Researcher: The target is a polyketide cyclase from Actinomycetota.

Target sequence: MARYTATIRTPWSPEKAFSYMSDLRNFEEWDPGVSSSKLVEGDEPGSDAAYDVKVSGTELRYETREFDPPRRTVVEARTALLRSYDIIEVTAAPGGTEVLYDATLELNGPLRIADPILGLFFKRIGDKAAGGMQNILEGERIE

Starting binder: EEERKEKLSREFVERIVKEIEELGKKYKDDKALFFAVLRVLKRYAKENPDEFADAVAEIRRIIARILQ

A model of the two together, with the target as the first chain:
């Protein structure tokens, strides 16, 4: 298992930041590894929403597990190789908002022996995603 | 017997490292490389589980070097 966390401070309001980040159709705009993201269940972001997200030729079905606007959303993707569990939390702060990105990735079955290897990749992938968040939110990473 | 085991382990690690290095040349995107590497590791973990478990630390070091 590997975990990546980053907190971005943005001048955006909590409502604006949450609306943008919780809509995974926007995923391709800020995460450089995402080539497309399409809403495939539900009509809009919400507890029933699911997305087909294409990551460099690999397709992941992200399903919403929690949706508590404007504060928190949780999405999960599962494949034969791995499980991804991603938390977005939004907190009001002086002059704007703090956006927490808290991502967990777990390898399936016998592949879990490769956890020490997973950590190397996940830090690089996370740092790039955090950089994208910083840019799109007009913000600054603070953790 | 100890010497023969060490030779087979070195040859196993060399084979995996070669495959991973070729993937590093082929895939420039970190996520694409990640999934490609996982597929290779899954195959070796399935086919040679004890040898794979013994080799993880060395494979990790090689991947760290590729990612620099």
């Amino acid at each position: 298992m590997a975990r990546y966390t980053a907190t971005i401070r943005t001048p955006w309001s909590p409502e604006k930041a949450f609306s943008y980040m919780s809509d995974l159709r926007n995923f391709e705009e800020w995460d450089p590894g995402v080539s497309s993201s399409k809403l495939v269940e539900g009509d809009e972001p919400g507890s029933d929403a699911a997305y087909d997200v294409k990551v460099s030729g690999t397709e992941l079905r992200y399903e919403t597990r929690e949706f508590d606007p404007p504060r928190r959303t949780v999405v999960e993707a599962r494949t034969a190789l791995l499980r991804s569990y991603d938390i977005i939390e939004v907190t009001a702060a002086p002059g704007g908002t703090e956006v927490l990105y808290d991502a967990t990735l777990e390898l399936n079955g016998p592949l879990r022996i490769a956890d020490p290897i997973l950590g190397l990749f996940f830090k690089r992938i996370g740092d790039k995603a955090a950089g994208g968040m910083q840019n799109i939110l007009e913000g600054e990473r603070i953790e | 017997e100890e010497e023969r085991k060490e030779k087979l382990s070195r040859e196993f690690v060399e084979r995996i490292v070669k495959e991973i290095e070729e993937l590093g040349k082929k895939y420039k995107d970190d996520k694409a490389l990640f999934f490609a590497v996982l597929r290779v590791l899954k195959r070796y973990a399935k086919e040679n589980p004890d040898e794979f478990a013994d080799a993880v630390a060395e494979i990790r070091r090689i991947i760290a070097r590729i990612l620099q």

Modeller: Every structure here, and every gain, loss or tie, is computed rather than measured.

Researcher: Would a binder with p.Phe35Leu and p.Val56Leu bind more weakly than the starting design, or more strongly?

Modeller: Probably neither; the predictions are roughly equal, so the start remains the running best. The smaller Leu35 keeps target Val55 and Thr58 but no longer reaches Leu60 or Leu82. Binder position 56 trades target Pro116 for Ile113.

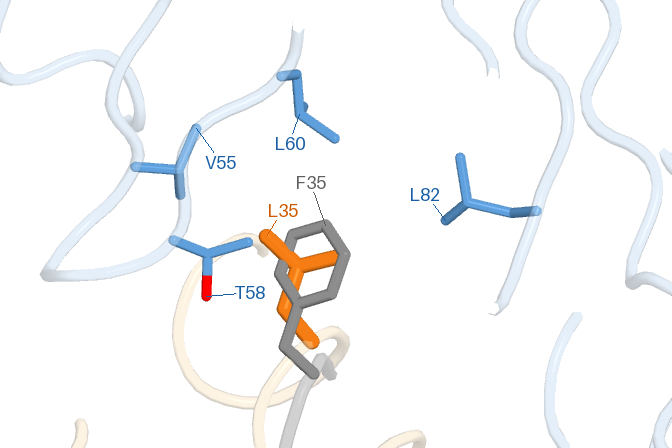
Substitution p.Phe35Leu, old side chain gray and new orange, with target Val55, Thr58, Leu60 and Leu82 in blue. Throughout, dashed lines are the polar contacts of just the one model drawn; the description keeps to bonds found in a majority of the models.

Researcher: Assume p.Leu41Tyr and p.Ile63Ala are introduced. Is binding predicted to drop?

Modeller: Yes, sharply. Both original residues touch target Ile117, and binder Ile63 also meets target Leu120 and Phe121. The candidate cannot be placed reliably, so disrupted hydrophobic packing is only an inference.

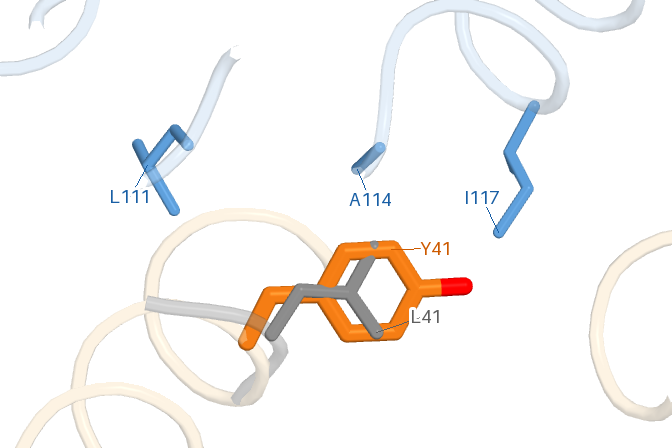
Substitution p.Leu41Tyr with target Leu111, Ala114 and Ile117.

Researcher: Does the candidate with p.Glu1Asp and p.Lys31Arg bind less well than the running best?

Modeller: No, just as well in the prediction, and neither substitution is kept. Arginine preserves the positive charge and the salt bridge to target Asp31. Binder position 1 has no stable contact either way.

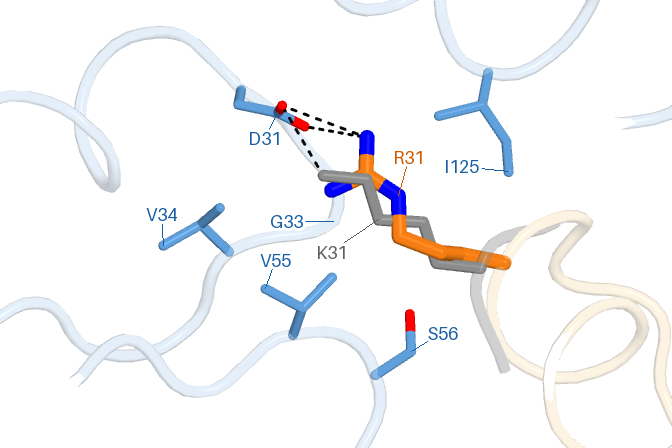
Substitution p.Lys31Arg with target Asp31, Val55, Ser56 and Ile125.

Researcher: Would p.Phe35Ile with p.Lys42Leu weaken binding or strengthen it?

Modeller: Weaken it greatly, the prediction says. Binder Phe35 lies against target Val55, Thr58, Leu60 and Leu82, and binder Lys42 against target Leu81 and Leu111. Without a dependable structure for the candidate, the cause stays open.

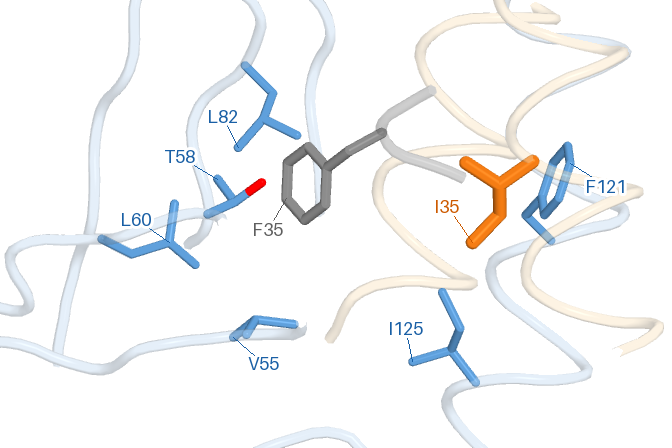
Substitution p.Phe35Ile, overlaid on the earlier pose, with target Val55, Thr58, Leu60 and Leu82.

Researcher: Suppose p.Asp29Tyr and p.Leu67Gln go in. Is binding predicted to fall?

Modeller: Yes, a long way. Tyr29 loses aspartate's hydrogen bond to target Ser56. Gln67 still touches target Phe121 and Arg124, but loses Leu120 and the backbone hydrogen bond to Arg124. Polar glutamine may suit that greasy patch poorly, though either substitution could be responsible.

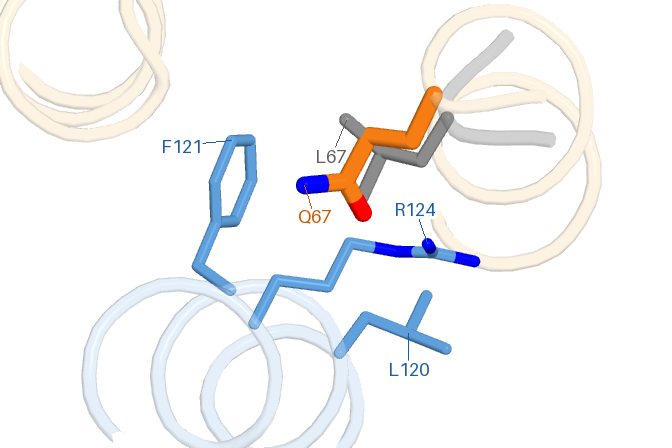
Substitution p.Leu67Gln with target Leu120, Phe121 and Arg124.

Researcher: Does a candidate carrying p.Phe52Arg and p.Ile59Ala bind less well?

Modeller: Yes, less well by prediction. The original residues rest on target Ile113 and Ile117, respectively, whereas their replacements only graze them. Binder Leu41 also loses target Ile117, suggesting a thinner hydrophobic cover over this helical stretch.

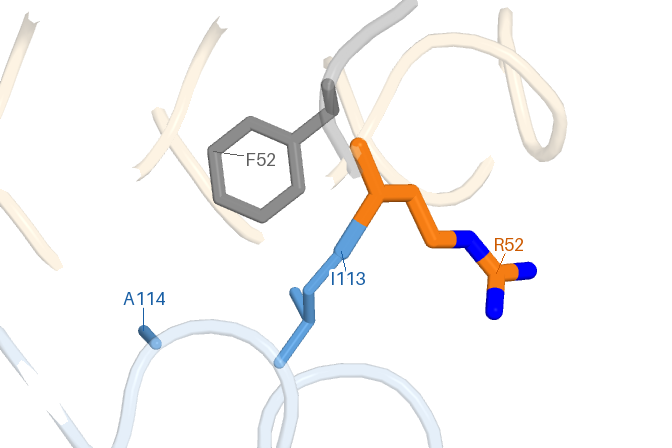
Substitution p.Phe52Arg with target Ile113 and Ala114.

Researcher: Would p.Ala45Val plus p.Ile59Val make binding weaker or stronger?

Modeller: Stronger, as modelled, and this becomes the running best. Where alanine has no lasting contact, Val45 reaches target Pro110, Leu111 and Ile113. Val59 retains target Ile117, which binder Val56 now touches too. The added nonpolar contact plausibly helps, although the substitutions are not separated here.

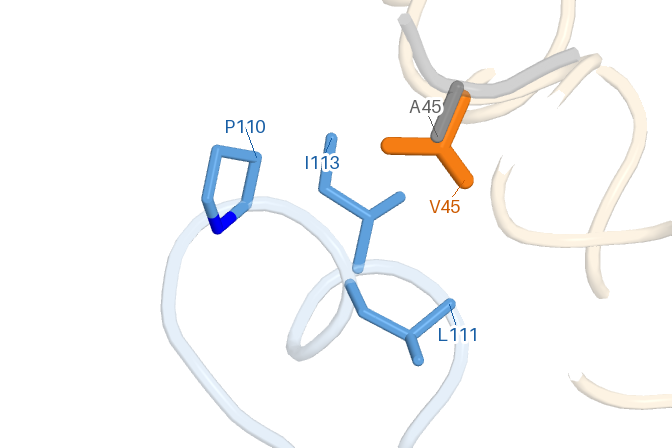
Substitution p.Ala45Val with target Pro110, Leu111 and Ile113.

Researcher: Assume p.Phe34Leu, p.Arg60Pro and p.Leu67Ala are added. Is binding predicted to drop?

Modeller: Yes, steeply, and no trustworthy arrangement emerges. In the running best, binder Phe34 and Leu67 both touch target Phe121, and binder Arg60 hydrogen-bonds to the backbone of target Pro116. Proline may distort the binder's third helix, while the other substitutions remove hydrophobic bulk.

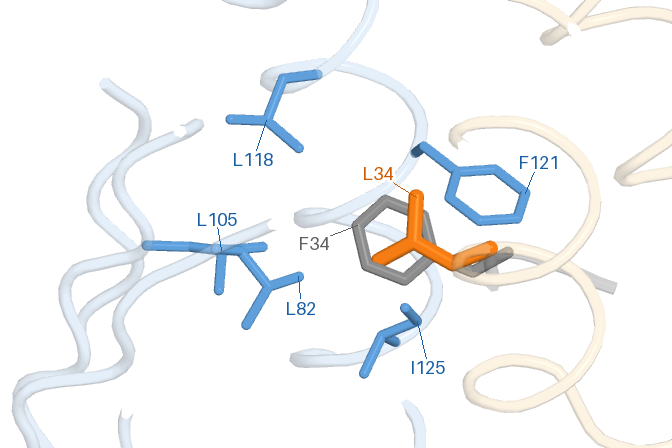
Substitution p.Phe34Leu with target Leu82, Leu105, Leu118, Phe121 and Ile125.

Researcher: With p.Asp30Tyr, p.Lys31Trp and p.Val45Phe, does the binder hold less well?

Modeller: Yes, predicted binding is weaker. Tyr30 gives up salt bridges to target Arg124 and Lys128, Trp31 gives up the one to target Asp31, and Phe45 misses target Ile113. The rings keep most of the packing, which apparently cannot make up for those losses.

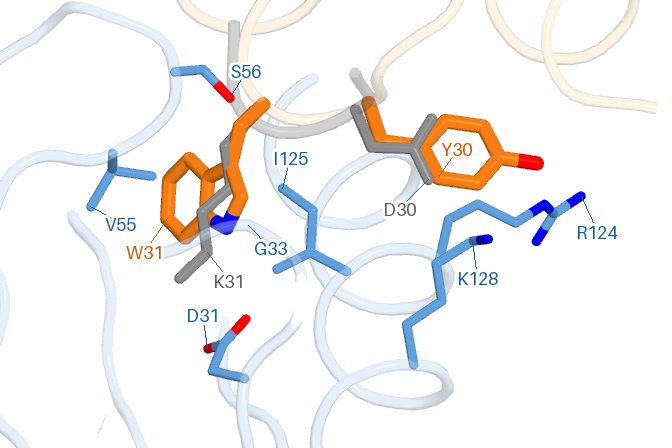
Substitutions p.Lys31Trp and p.Asp30Tyr with target Asp31, Arg124 and Lys128.

Researcher: Would p.Lys31Tyr, p.Phe34Leu and p.Arg60Tyr together give weaker or stronger binding?

Modeller: Stronger, by prediction, and all three join the running best. Tyr31 replaces the salt bridge to target Asp31 with a hydrogen bond and keeps Gly33, Val55 and Ile125. Its hydroxyl may supply the polar partner that tryptophan does not. Leu34 retains only target Leu118 and Phe121. Tyr60 loses the backbone hydrogen bond but stays against target Pro116, Ile117 and Leu120, while binder Val56 gains target Ile113 and Ala114. No single substitution can take the credit.

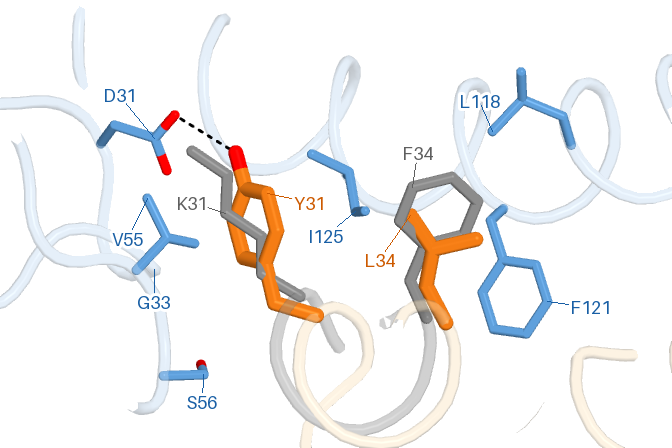
Substitutions p.Lys31Tyr and p.Phe34Leu with target Asp31, Val55, Leu118, Phe121 and Ile125.

Researcher: Suppose p.Val37Thr and p.Arg39Glu are introduced. Is binding predicted to decline?

Modeller: No, it is predicted to stay level, and neither is kept. Binder position 37 only brushes target Phe121 either way. Glu39 sits more closely against target Leu81 than arginine does, without evident benefit.

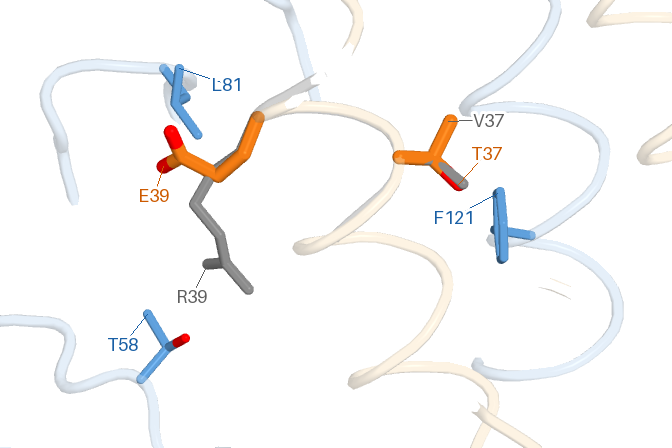
Substitutions p.Arg39Glu and p.Val37Thr with target Thr58, Leu81 and Phe121.

Researcher: Does the candidate with p.Val45Ala and p.Leu67Trp bind less well than the running best?

Modeller: Yes, less well as computed. Returning to alanine removes the contact with target Pro110. Trp67 keeps leucine's neighbours but loses the backbone hydrogen bond to target Arg124, and binder Ala64 parts from target Leu120, perhaps because of the bulkier ring nearby.

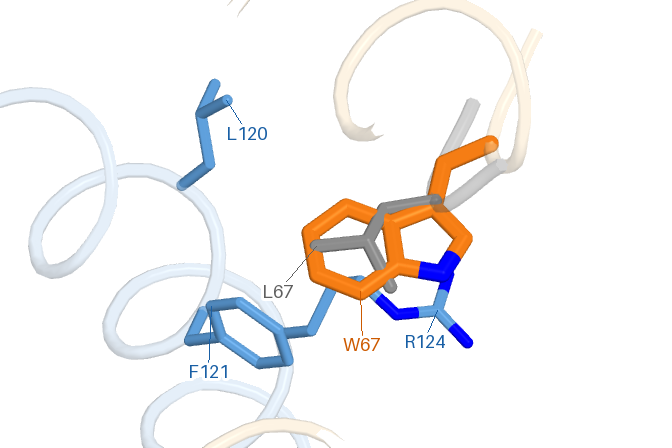
Substitution p.Leu67Trp with target Leu120, Phe121 and Arg124.

Researcher: Would p.Lys5Arg, p.Lys18Ala and p.Ile63Val weaken or strengthen binding?

Modeller: Probably neither; the estimates are similar, so the running best stands. Binder positions 5 and 18, in the first helix, make no persistent target contact. Val63, though shorter, still reaches target Ile117, Leu120 and Phe121.

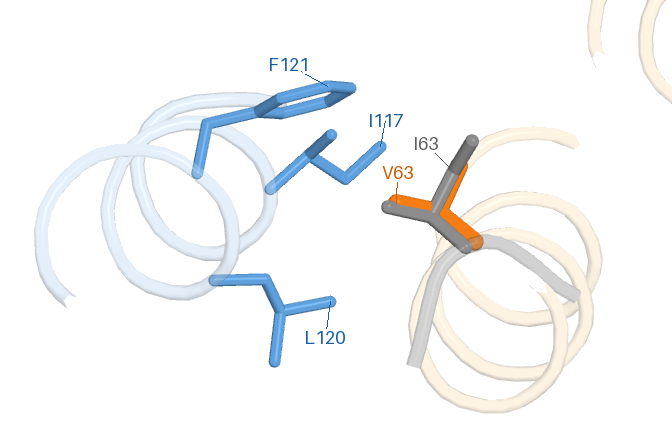
Substitution p.Ile63Val with target Ile117, Leu120 and Phe121.

Researcher: Assume p.Ile63Val comes with p.Ala32Gly instead. Is binding predicted to drop?

Modeller: No, it is expected to hold steady, and neither is carried forward. Val63 again preserves isoleucine's contacts, and binder position 32 merely skims target Ser56 as alanine or glycine.

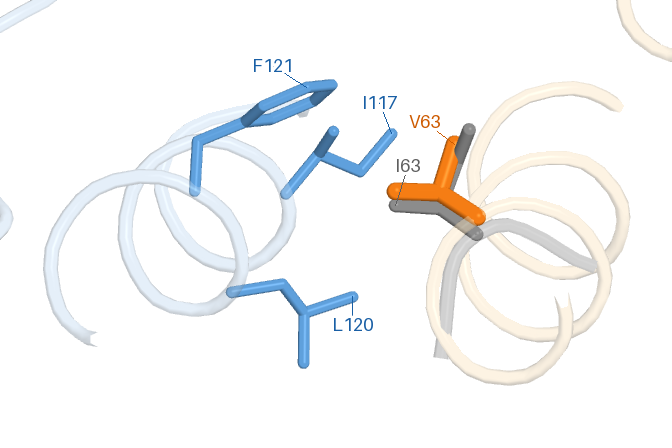
Substitution p.Ile63Val beside target Ile117, Leu120 and Phe121.

Researcher: Does combining p.Asp29Pro, p.Asp30Tyr and p.Leu38Ile make it bind less well?

Modeller: Yes, far less well in the prediction. At stake are Asp29's hydrogen bond to target Ser56, Asp30's salt bridges to target Arg124 and Lys128, and Leu38's contact with target Leu107. Losing both carboxylates may be costly, but the new contacts are too uncertain to tell.

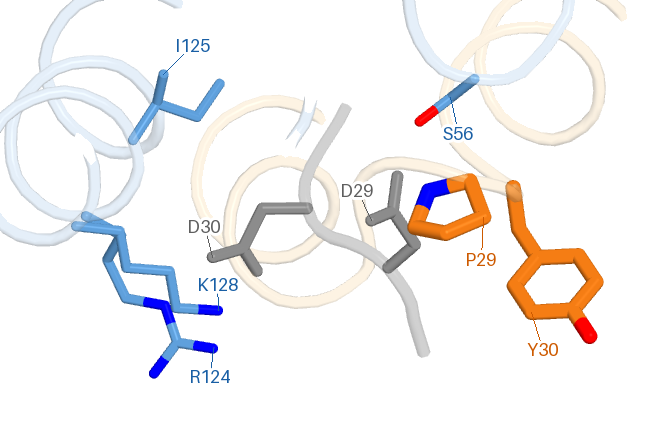
Substitutions p.Asp30Tyr and p.Asp29Pro, overlaid on the earlier pose, with target Ser56, Arg124 and Lys128.

Researcher: Would p.Leu33Ile, p.Phe52Lys and p.Ala53Lys leave binding weaker or stronger?

Modeller: Much weaker, as modelled. Binder Leu33 normally meets target Phe121, while binder Phe52 covers target Ile113 and binder Ala53 grazes it. The candidate's placement is unresolved, but two lysines would plausibly be poor company for that isoleucine.

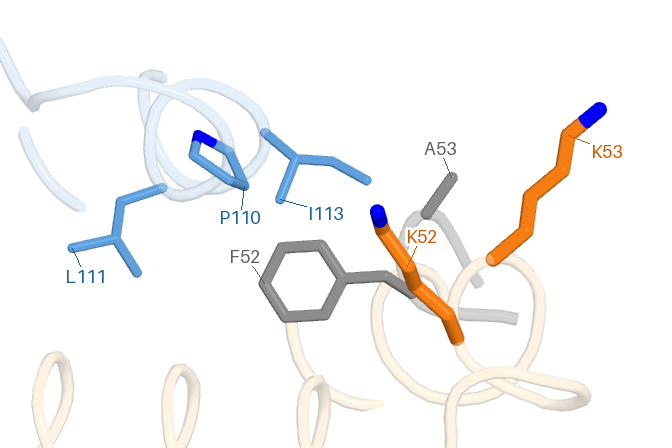
Substitutions p.Phe52Lys and p.Ala53Lys with target Pro110, Leu111 and Ile113.

Researcher: Suppose p.Leu34Arg and p.Leu67Lys go in. Is binding predicted to fall?

Modeller: Yes, heavily, with no reliable complex to inspect. Both binder leucines touch target Phe121. Their replacements would probably bury charge against nonpolar surface, and target Arg124 might repel the lysine.

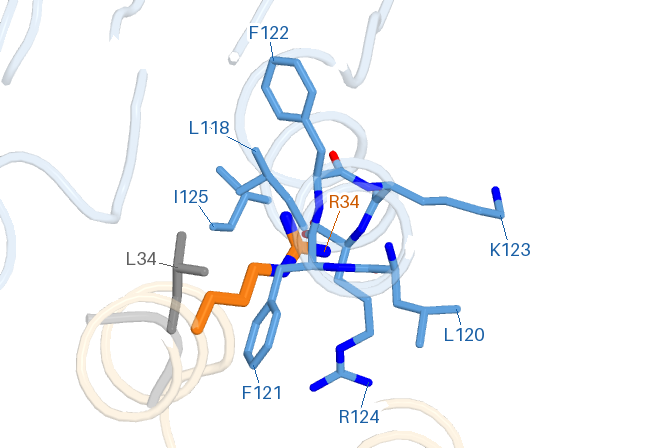
Substitution p.Leu34Arg, overlaid on the earlier pose, with target Leu118, Phe121 and Ile125.

Researcher: Which design is best overall?

Modeller: The one carrying p.Lys31Tyr, p.Phe34Leu, p.Ala45Val, p.Ile59Val and p.Arg60Tyr, which is predicted to bind far better than the start.

Its sequence: EEERKEKLSREFVERIVKEIEELGKKYKDDYALLFAVLRVLKRYVKENPDEFADAVAEVYRIIARILQ

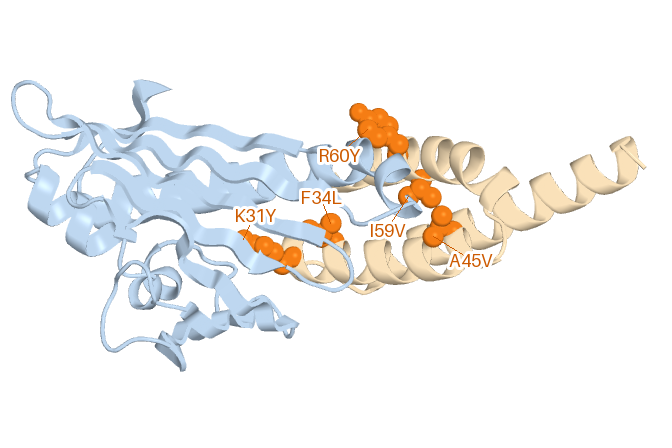
The final complex, target pale blue and binder pale orange, with side chains that differ from the start as orange spheres.

Researcher: What does this target want from a binder?

Modeller: The predictions favor hydrophobic cover from the binder's second and third helices over the target's helical stretch from Pro110 to Phe121. On the binder, that means leucines at 33, 34 and 67, valines at 45, 56 and 59, phenylalanine at 52, tyrosine at 60, and isoleucine or valine at 63. Binder Phe35 and Leu38 extend the cover onto the target's strands.

They also favor polar partners alongside: binder Asp29 for target Ser56, binder Asp30 for target Arg124 and Lys128, and a hydrogen-bond donor such as tyrosine at binder position 31 for target Asp31.

They disfavor replacing those binder aspartates, putting charge at 34, 52 or 67, cutting 45, 59, 63 or 67 down to alanine, and placing proline in the third helix. Since every candidate combines substitutions, each single-position preference remains an inference.